# Substitutions in a nanobody modelled against Alicyclobacillus DhaM

The starting design is a 118-residue nanobody whose CDR3 lies along a strand and a helix of DhaM, the dihydroxyacetone kinase phosphoryl donor subunit from Alicyclobacillus. Structures and binding changes alike are computed predictions, not measurements.

Target (possibly a single domain): MDGAGIVIVSHSGKLSTGLAELLHQVAPNVQVAVASASSETLGTSAESIRSAIFEMPQSHHVIVLFDLGSSLLNAEVALELLDSATQARVHLVDAPLVEGAVAAAVALQSGLSWEEAVRQAQSARMTPKIAT

Starting nanobody: QVQLVESGGGLVQAGGSLRLSCAASRSDASIISAGWYRQAPGKQRELVADILSDGSTNYADSVKGRFTIARDNAKNTAYLQMNSLKPEDTAVYYCNALIRLRPVDELWGQGTQVTVSS

Numbering runs sequentially along each chain, not by an antibody scheme. Nanobody Val104 pairs backbone to backbone with target strand residue Leu92. On the target's helical face, Trp114 and Glu115 meet nanobody Ile32, Leu52 and Ser53, while Arg119 is held by nanobody Ser33, Asn96, Leu98 and Glu106. Each variant is made from, and compared with, the best design so far, called the working design.

## CDR2 and CDR3 beside the target strand

With S56T + P103V, binding would probably improve. CDR2 position 56 makes no lasting contact as either residue. In CDR3, Pro103 rests on target Leu92, Val93 and Asp94, whereas Val103 rests on Leu72 and Leu92. Nearby, nanobody Arg100 shifts from the target's Ala88 backbone to His91, Arg102 leaves Leu79 and Gln87 and pairs with Glu76, and Asp105 gains a hydrogen bond to Gln122.

Valine favors an extended backbone and may suit the strand edge, though neither substitution is tested alone. Both are carried forward.

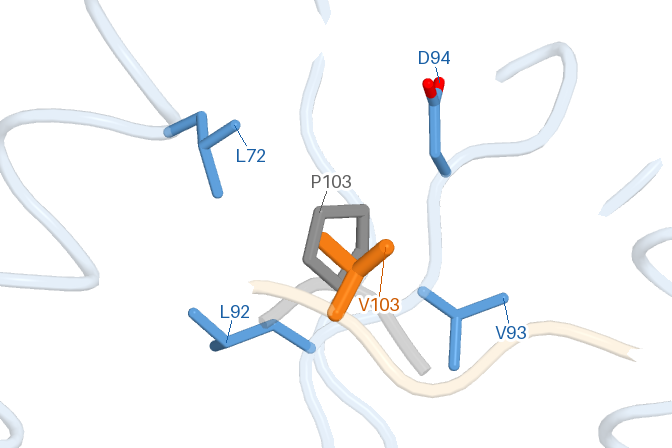
P103V beside target Leu72, Leu92, Val93 and Asp94, with the old side chain gray, the new one orange and target residues blue. In every panel, a dashed line is a polar contact in that particular model; the discussion ignores those that don't recur across predictions.

For R100S, the prediction is much weaker binding than the working design's. Arg100 in CDR3 hydrogen bonds to target His91, and with serine there the nanobody cannot be placed reliably. Serine is probably too short to reach this edge of the site. Arg100 stays.

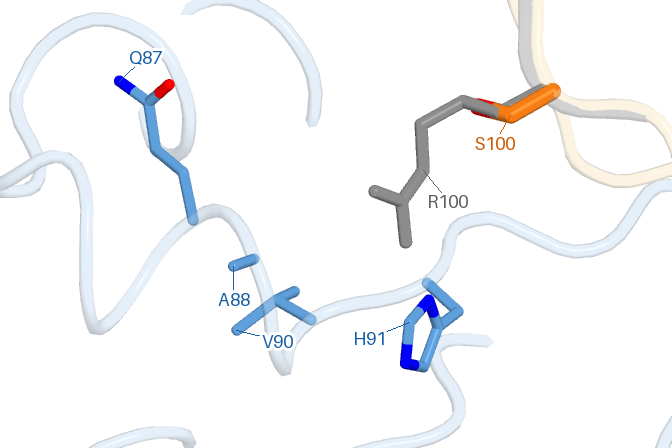
R100S with target Gln87, Ala88, Val90 and His91.

## CDR1 and CDR2 at the start of the helix

The I32M + L52Y variant is predicted to be beneficial. Met32 in CDR1 lies against target Trp114, as isoleucine did. In CDR2, Leu52 only grazes target Glu115, while Tyr52 covers both Glu115 and Ser113. Nanobody Arg100 also exchanges His91 for the backbone of target Gln87 and Val90.

A larger ring with a hydroxyl plausibly fits this polar surface better than leucine, but its contribution cannot be separated from methionine's. Both substitutions join the working design.

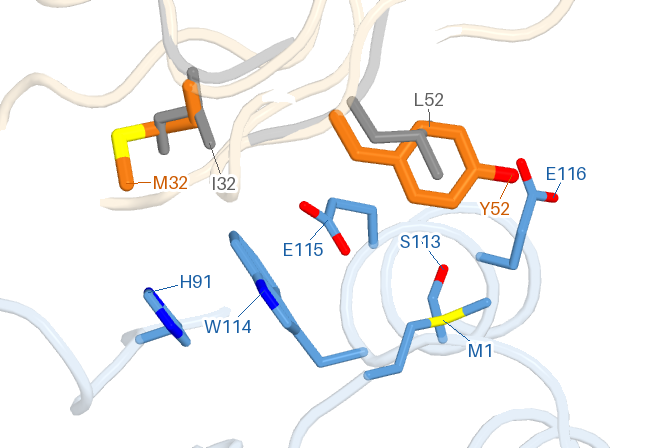
I32M + L52Y near target His91, Ser113, Trp114, Glu115 and Glu116.

## CDR3 along the helical face

Introducing E106L would probably compromise binding severely. Nanobody Glu106 lies against target Arg119, forms a salt bridge with it, and hydrogen bonds through its backbone to Gln122. Leu106 touches both residues but makes neither polar interaction.

Nanobody Asn96 also loses target Arg119, Ser53 loses Trp114 and Tyr52 loses Ser113. Val104 gains a backbone bond to target Asp94, but nanobody Asp105 now sits near that like charge. Leucine apparently offers too little in exchange for the salt bridge, and Glu106 remains.

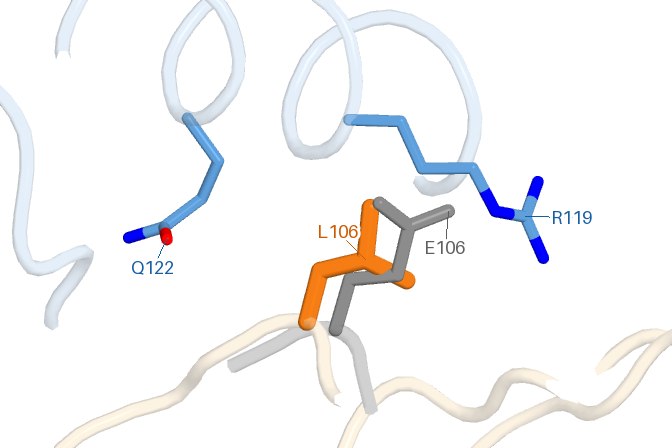
E106L with target Arg119 and Gln122.

The binding prediction for E106R is sharply weakened, and no dependable complex emerges. A positive charge replaces the one that paired with target Arg119, so repulsion is a likely cause. The working design is unchanged.

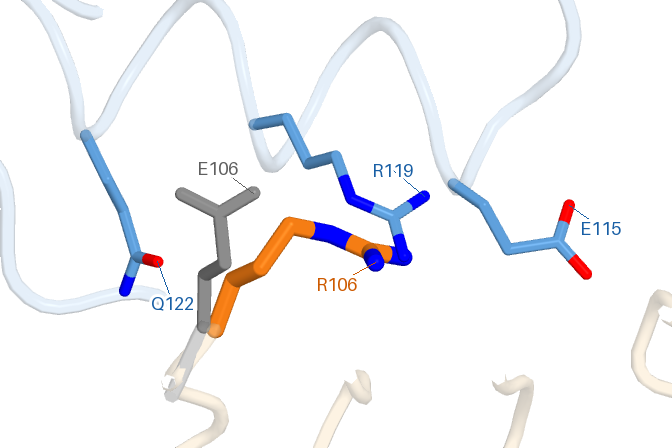
E106R, laid onto the working design's pose, with target Glu115, Arg119 and Gln122.

N96H is judged strongly detrimental to modelled binding. Asn96, at the base of CDR3, hydrogen bonds to target Arg119. Histidine merely leans against that arginine, and nanobody Glu106 stops packing on it. The ring may be too bulky to reproduce the small amide's geometry, so asparagine is kept.

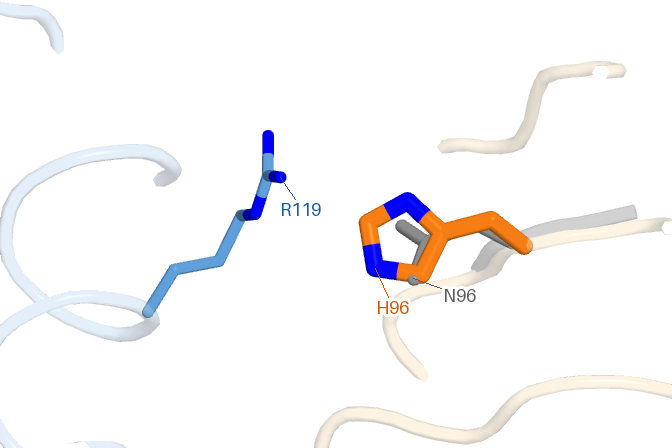
N96H beside target Arg119.

If V104L is made, binding is expected to suffer greatly. Like Val104, Leu104 contacts target His91 and forms backbone hydrogen bonds to Leu92 and Gln122. It also reaches Trp114 and Val118, while nanobody Ser53 loses its hydrogen bond to Trp114.

The contacts do not readily explain so large a loss. Leucine may crowd the space between strand and helix, or favor the extended backbone less than β-branched valine does. Val104 stays.

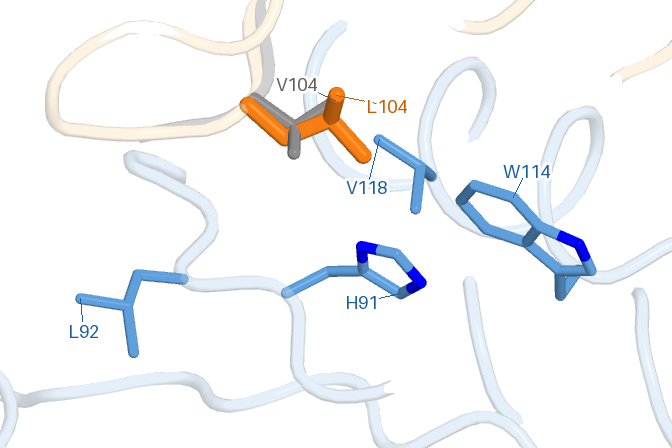
V104L among target His91, Leu92, Trp114 and Val118.

For L98V, computed binding is again far weaker. Nanobody Leu98 spans target Glu115 and Arg119, but the shorter valine touches only Arg119. New packing of nanobody Ser33 on Glu115 and of Val104 on Val118 does not compensate. Leucine's reach seems necessary to cover the aliphatic stems of both charged residues, and it is retained.

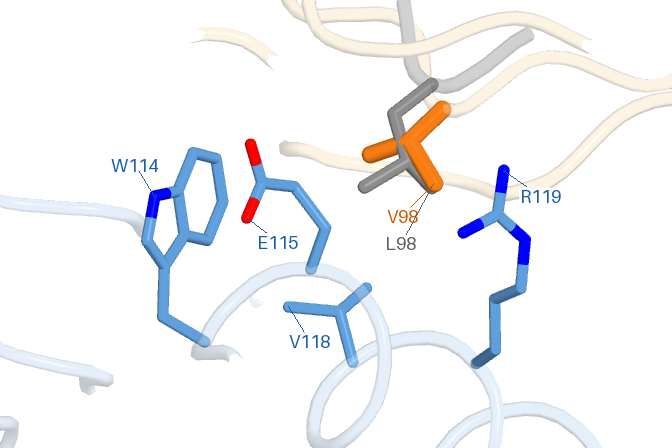
L98V with target Trp114, Glu115, Val118 and Arg119.

## CDR1 and the charged positions of CDR3

The verdict on S33R + E106R is a large predicted loss. Ser33 in CDR1 and Glu106 both engage target Arg119, and with arginines in their place the binding mode becomes uncertain. Clustered positive charge is a plausible cause. E106R has a similar effect alone, however, so the cost of S33R is unknown. Neither is adopted.

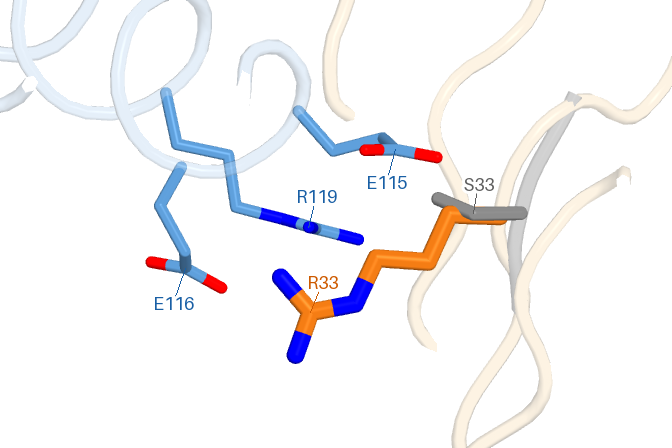
S33R, laid onto the working design's pose, with target Glu115, Glu116 and Arg119.

Combining S33W + V103R would probably impair binding badly, and the complex is not modelled with confidence. The pair removes Ser33's hydrogen bond to target Arg119 and the valine that rests on target Leu72, Leu92 and Asp94. Tryptophan may overfill the first site, or arginine may suit the two leucines poorly. Both are set aside.

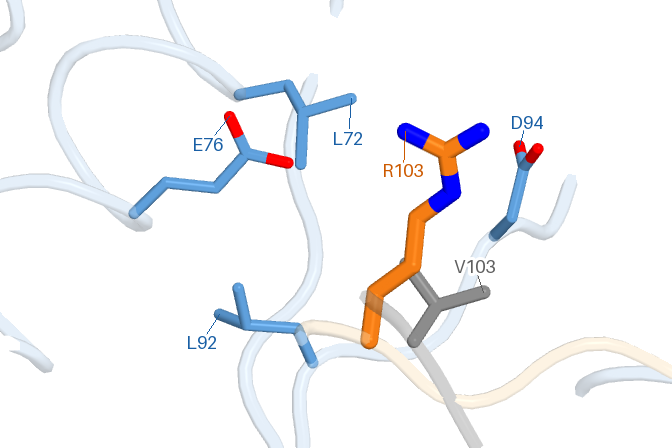
V103R with target Leu72, Glu76, Leu92 and Asp94.

With R102Y + D105I, the call is greatly weakened binding in the model, with no settled placement. Nanobody Arg102 forms a salt bridge with target Glu76, while Asp105 forms one with Arg125 and hydrogen bonds to Gln122. Uncharged replacements cannot make these ion pairs, which probably matters, though either substitution could dominate. The charged residues stay.

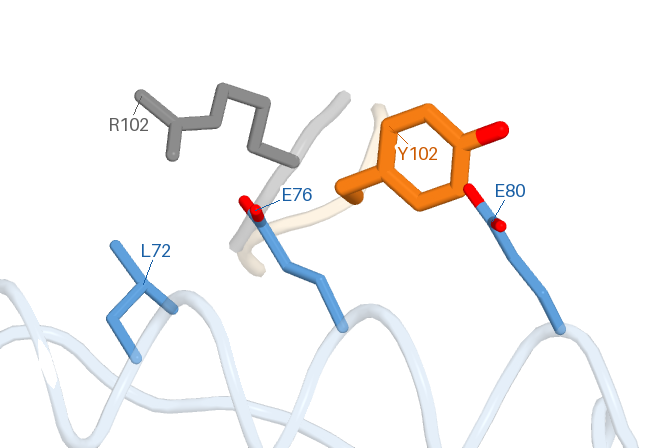
R102Y with target Leu72, Glu76 and Glu80.

R100Y + R102E is also predicted to be highly detrimental, leaving the nanobody's position unresolved. Tyrosine is unlikely to reproduce Arg100's hydrogen bonds to the backbone of target Gln87 and Val90, and Glu102 would face target Glu76 with a like charge. Their separate effects are unknown, and both arginines are kept.

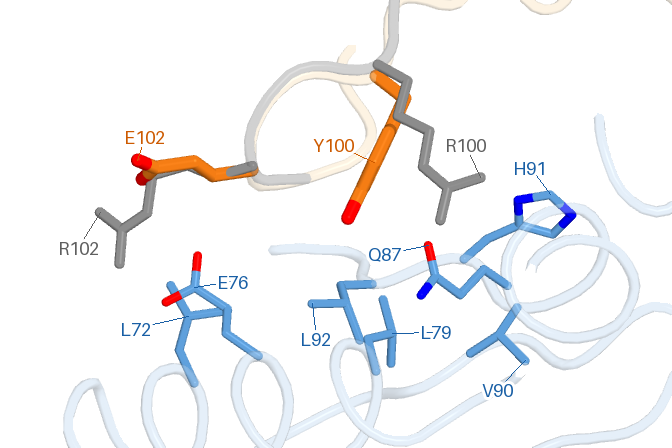
R100Y + R102E, laid onto the working design's pose, with target Glu76, Gln87, Val90, His91 and Leu92.

## Position 106 and the target helix

Were E106M made, binding would probably fall steeply, and no trustworthy arrangement is found. Methionine gives up the salt bridge to target Arg119, and its slender, flexible chain presumably supplies too little in return. Glu106 again remains.

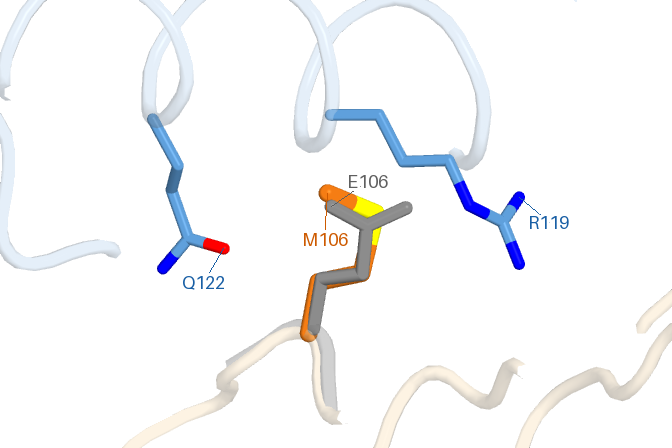
E106M, laid onto the working design's pose, with target Arg119 and Gln122.

For E106W, predicted binding is improved relative to the working design. Trp106 also gives up the salt bridge, but it spreads across target Glu115, Val118 and Arg119, hydrogen bonds to the Glu115 backbone and preserves the backbone bond to Gln122.

Around it, nanobody Leu98 shifts from target Arg119 to Trp114, Val104 gains Val118 and Arg100 regains His91, while Ser33 releases Arg119 and Val103 releases Leu72. The indole offers a broad flat face, a hydrogen bond donor and a possible cation–π partner for arginine. Leucine and methionine lack these features, which may explain the difference. Trp106 is carried forward.

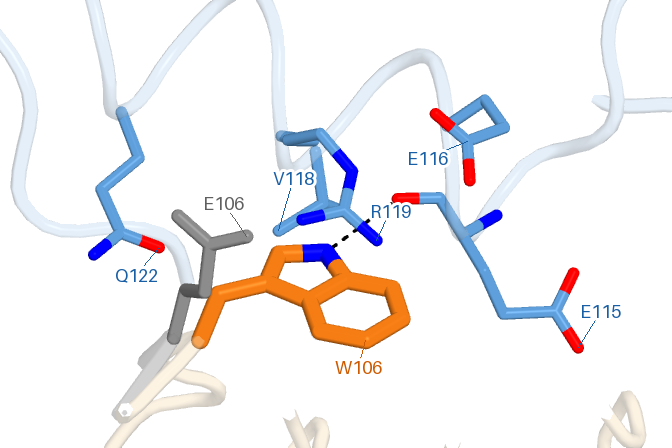
E106W against target Glu115, Glu116, Val118, Arg119 and Gln122.

The V103T + W106D variant is judged detrimental to predicted binding. Thr103 keeps target Leu92 and trades Asp94 for Leu72. Asp106 restores a salt bridge to Arg119 but loses tryptophan's contacts with Glu115 and Val118.

Nanobody Ser33 and Leu98 return to Arg119, and Val104 regains its backbone bond to Gln122 but loses Val118, while Arg100 loses His91. Reduced coverage of the helix is a plausible cause, although threonine may contribute. Neither substitution is kept.

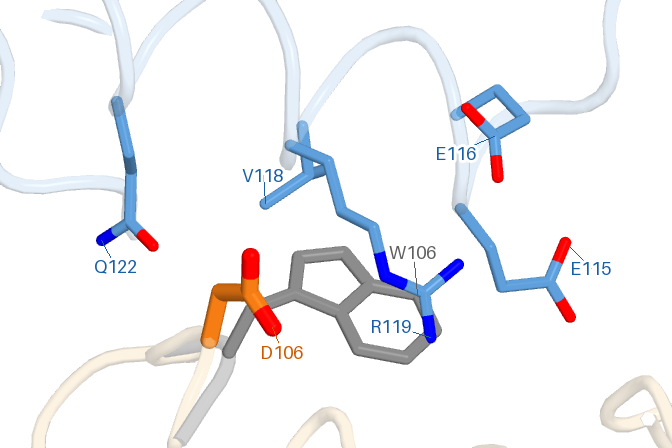
W106D with target Glu115, Glu116, Val118, Arg119 and Gln122.

## The interface as a whole

The best design carries I32M + L52Y + S56T + P103V + E106W. Its interface is confidently modelled, and it is predicted to bind far better than the starting design.

Final nanobody: QVQLVESGGGLVQAGGSLRLSCAASRSDASIMSAGWYRQAPGKQRELVADIYSDGTTNYADSVKGRFTIARDNAKNTAYLQMNSLKPEDTAVYYCNALIRLRVVDWLWGQGTQVTVSS

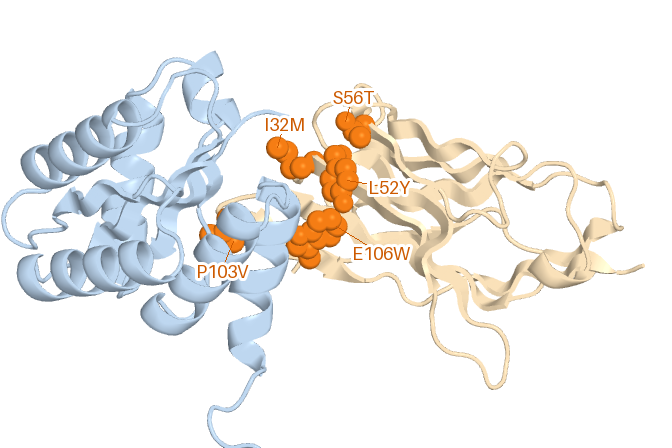
The final complex, with the target pale blue, the nanobody pale orange and side chains that differ from the start as orange spheres.

The predictions favor a CDR3 that pairs with the target's strand while covering its helix. At the strand, they prefer compact Val104 bonded to the target's Leu92 backbone. On the helix, they favor Trp106 across target Glu115, Val118 and Arg119, Leu98 against Trp114 and Glu115, and the small amide of Asn96 bonded to Arg119. Long Arg100 reaches target His91 and the neighboring backbone.

Support is less direct for nanobody Val103 on target Leu92, Met32 on Trp114, Tyr52 on Glu115 and Glu116, and the salt bridges from Arg102 to Glu76 and Asp105 to Arg125, since these positions change only in pairs. Nanobody Ser53 hydrogen bonds to Trp114 and Glu115 but is never varied.

The predictions disfavor shortening nanobody positions 98 or 100, enlarging 96 or 104, and removing the charges at 102 and 105 together. At 106, they argue against arginine, leucine and methionine: target Arg119 appears to accept an acidic partner, but a broad, hydrogen-bonding indole fares better.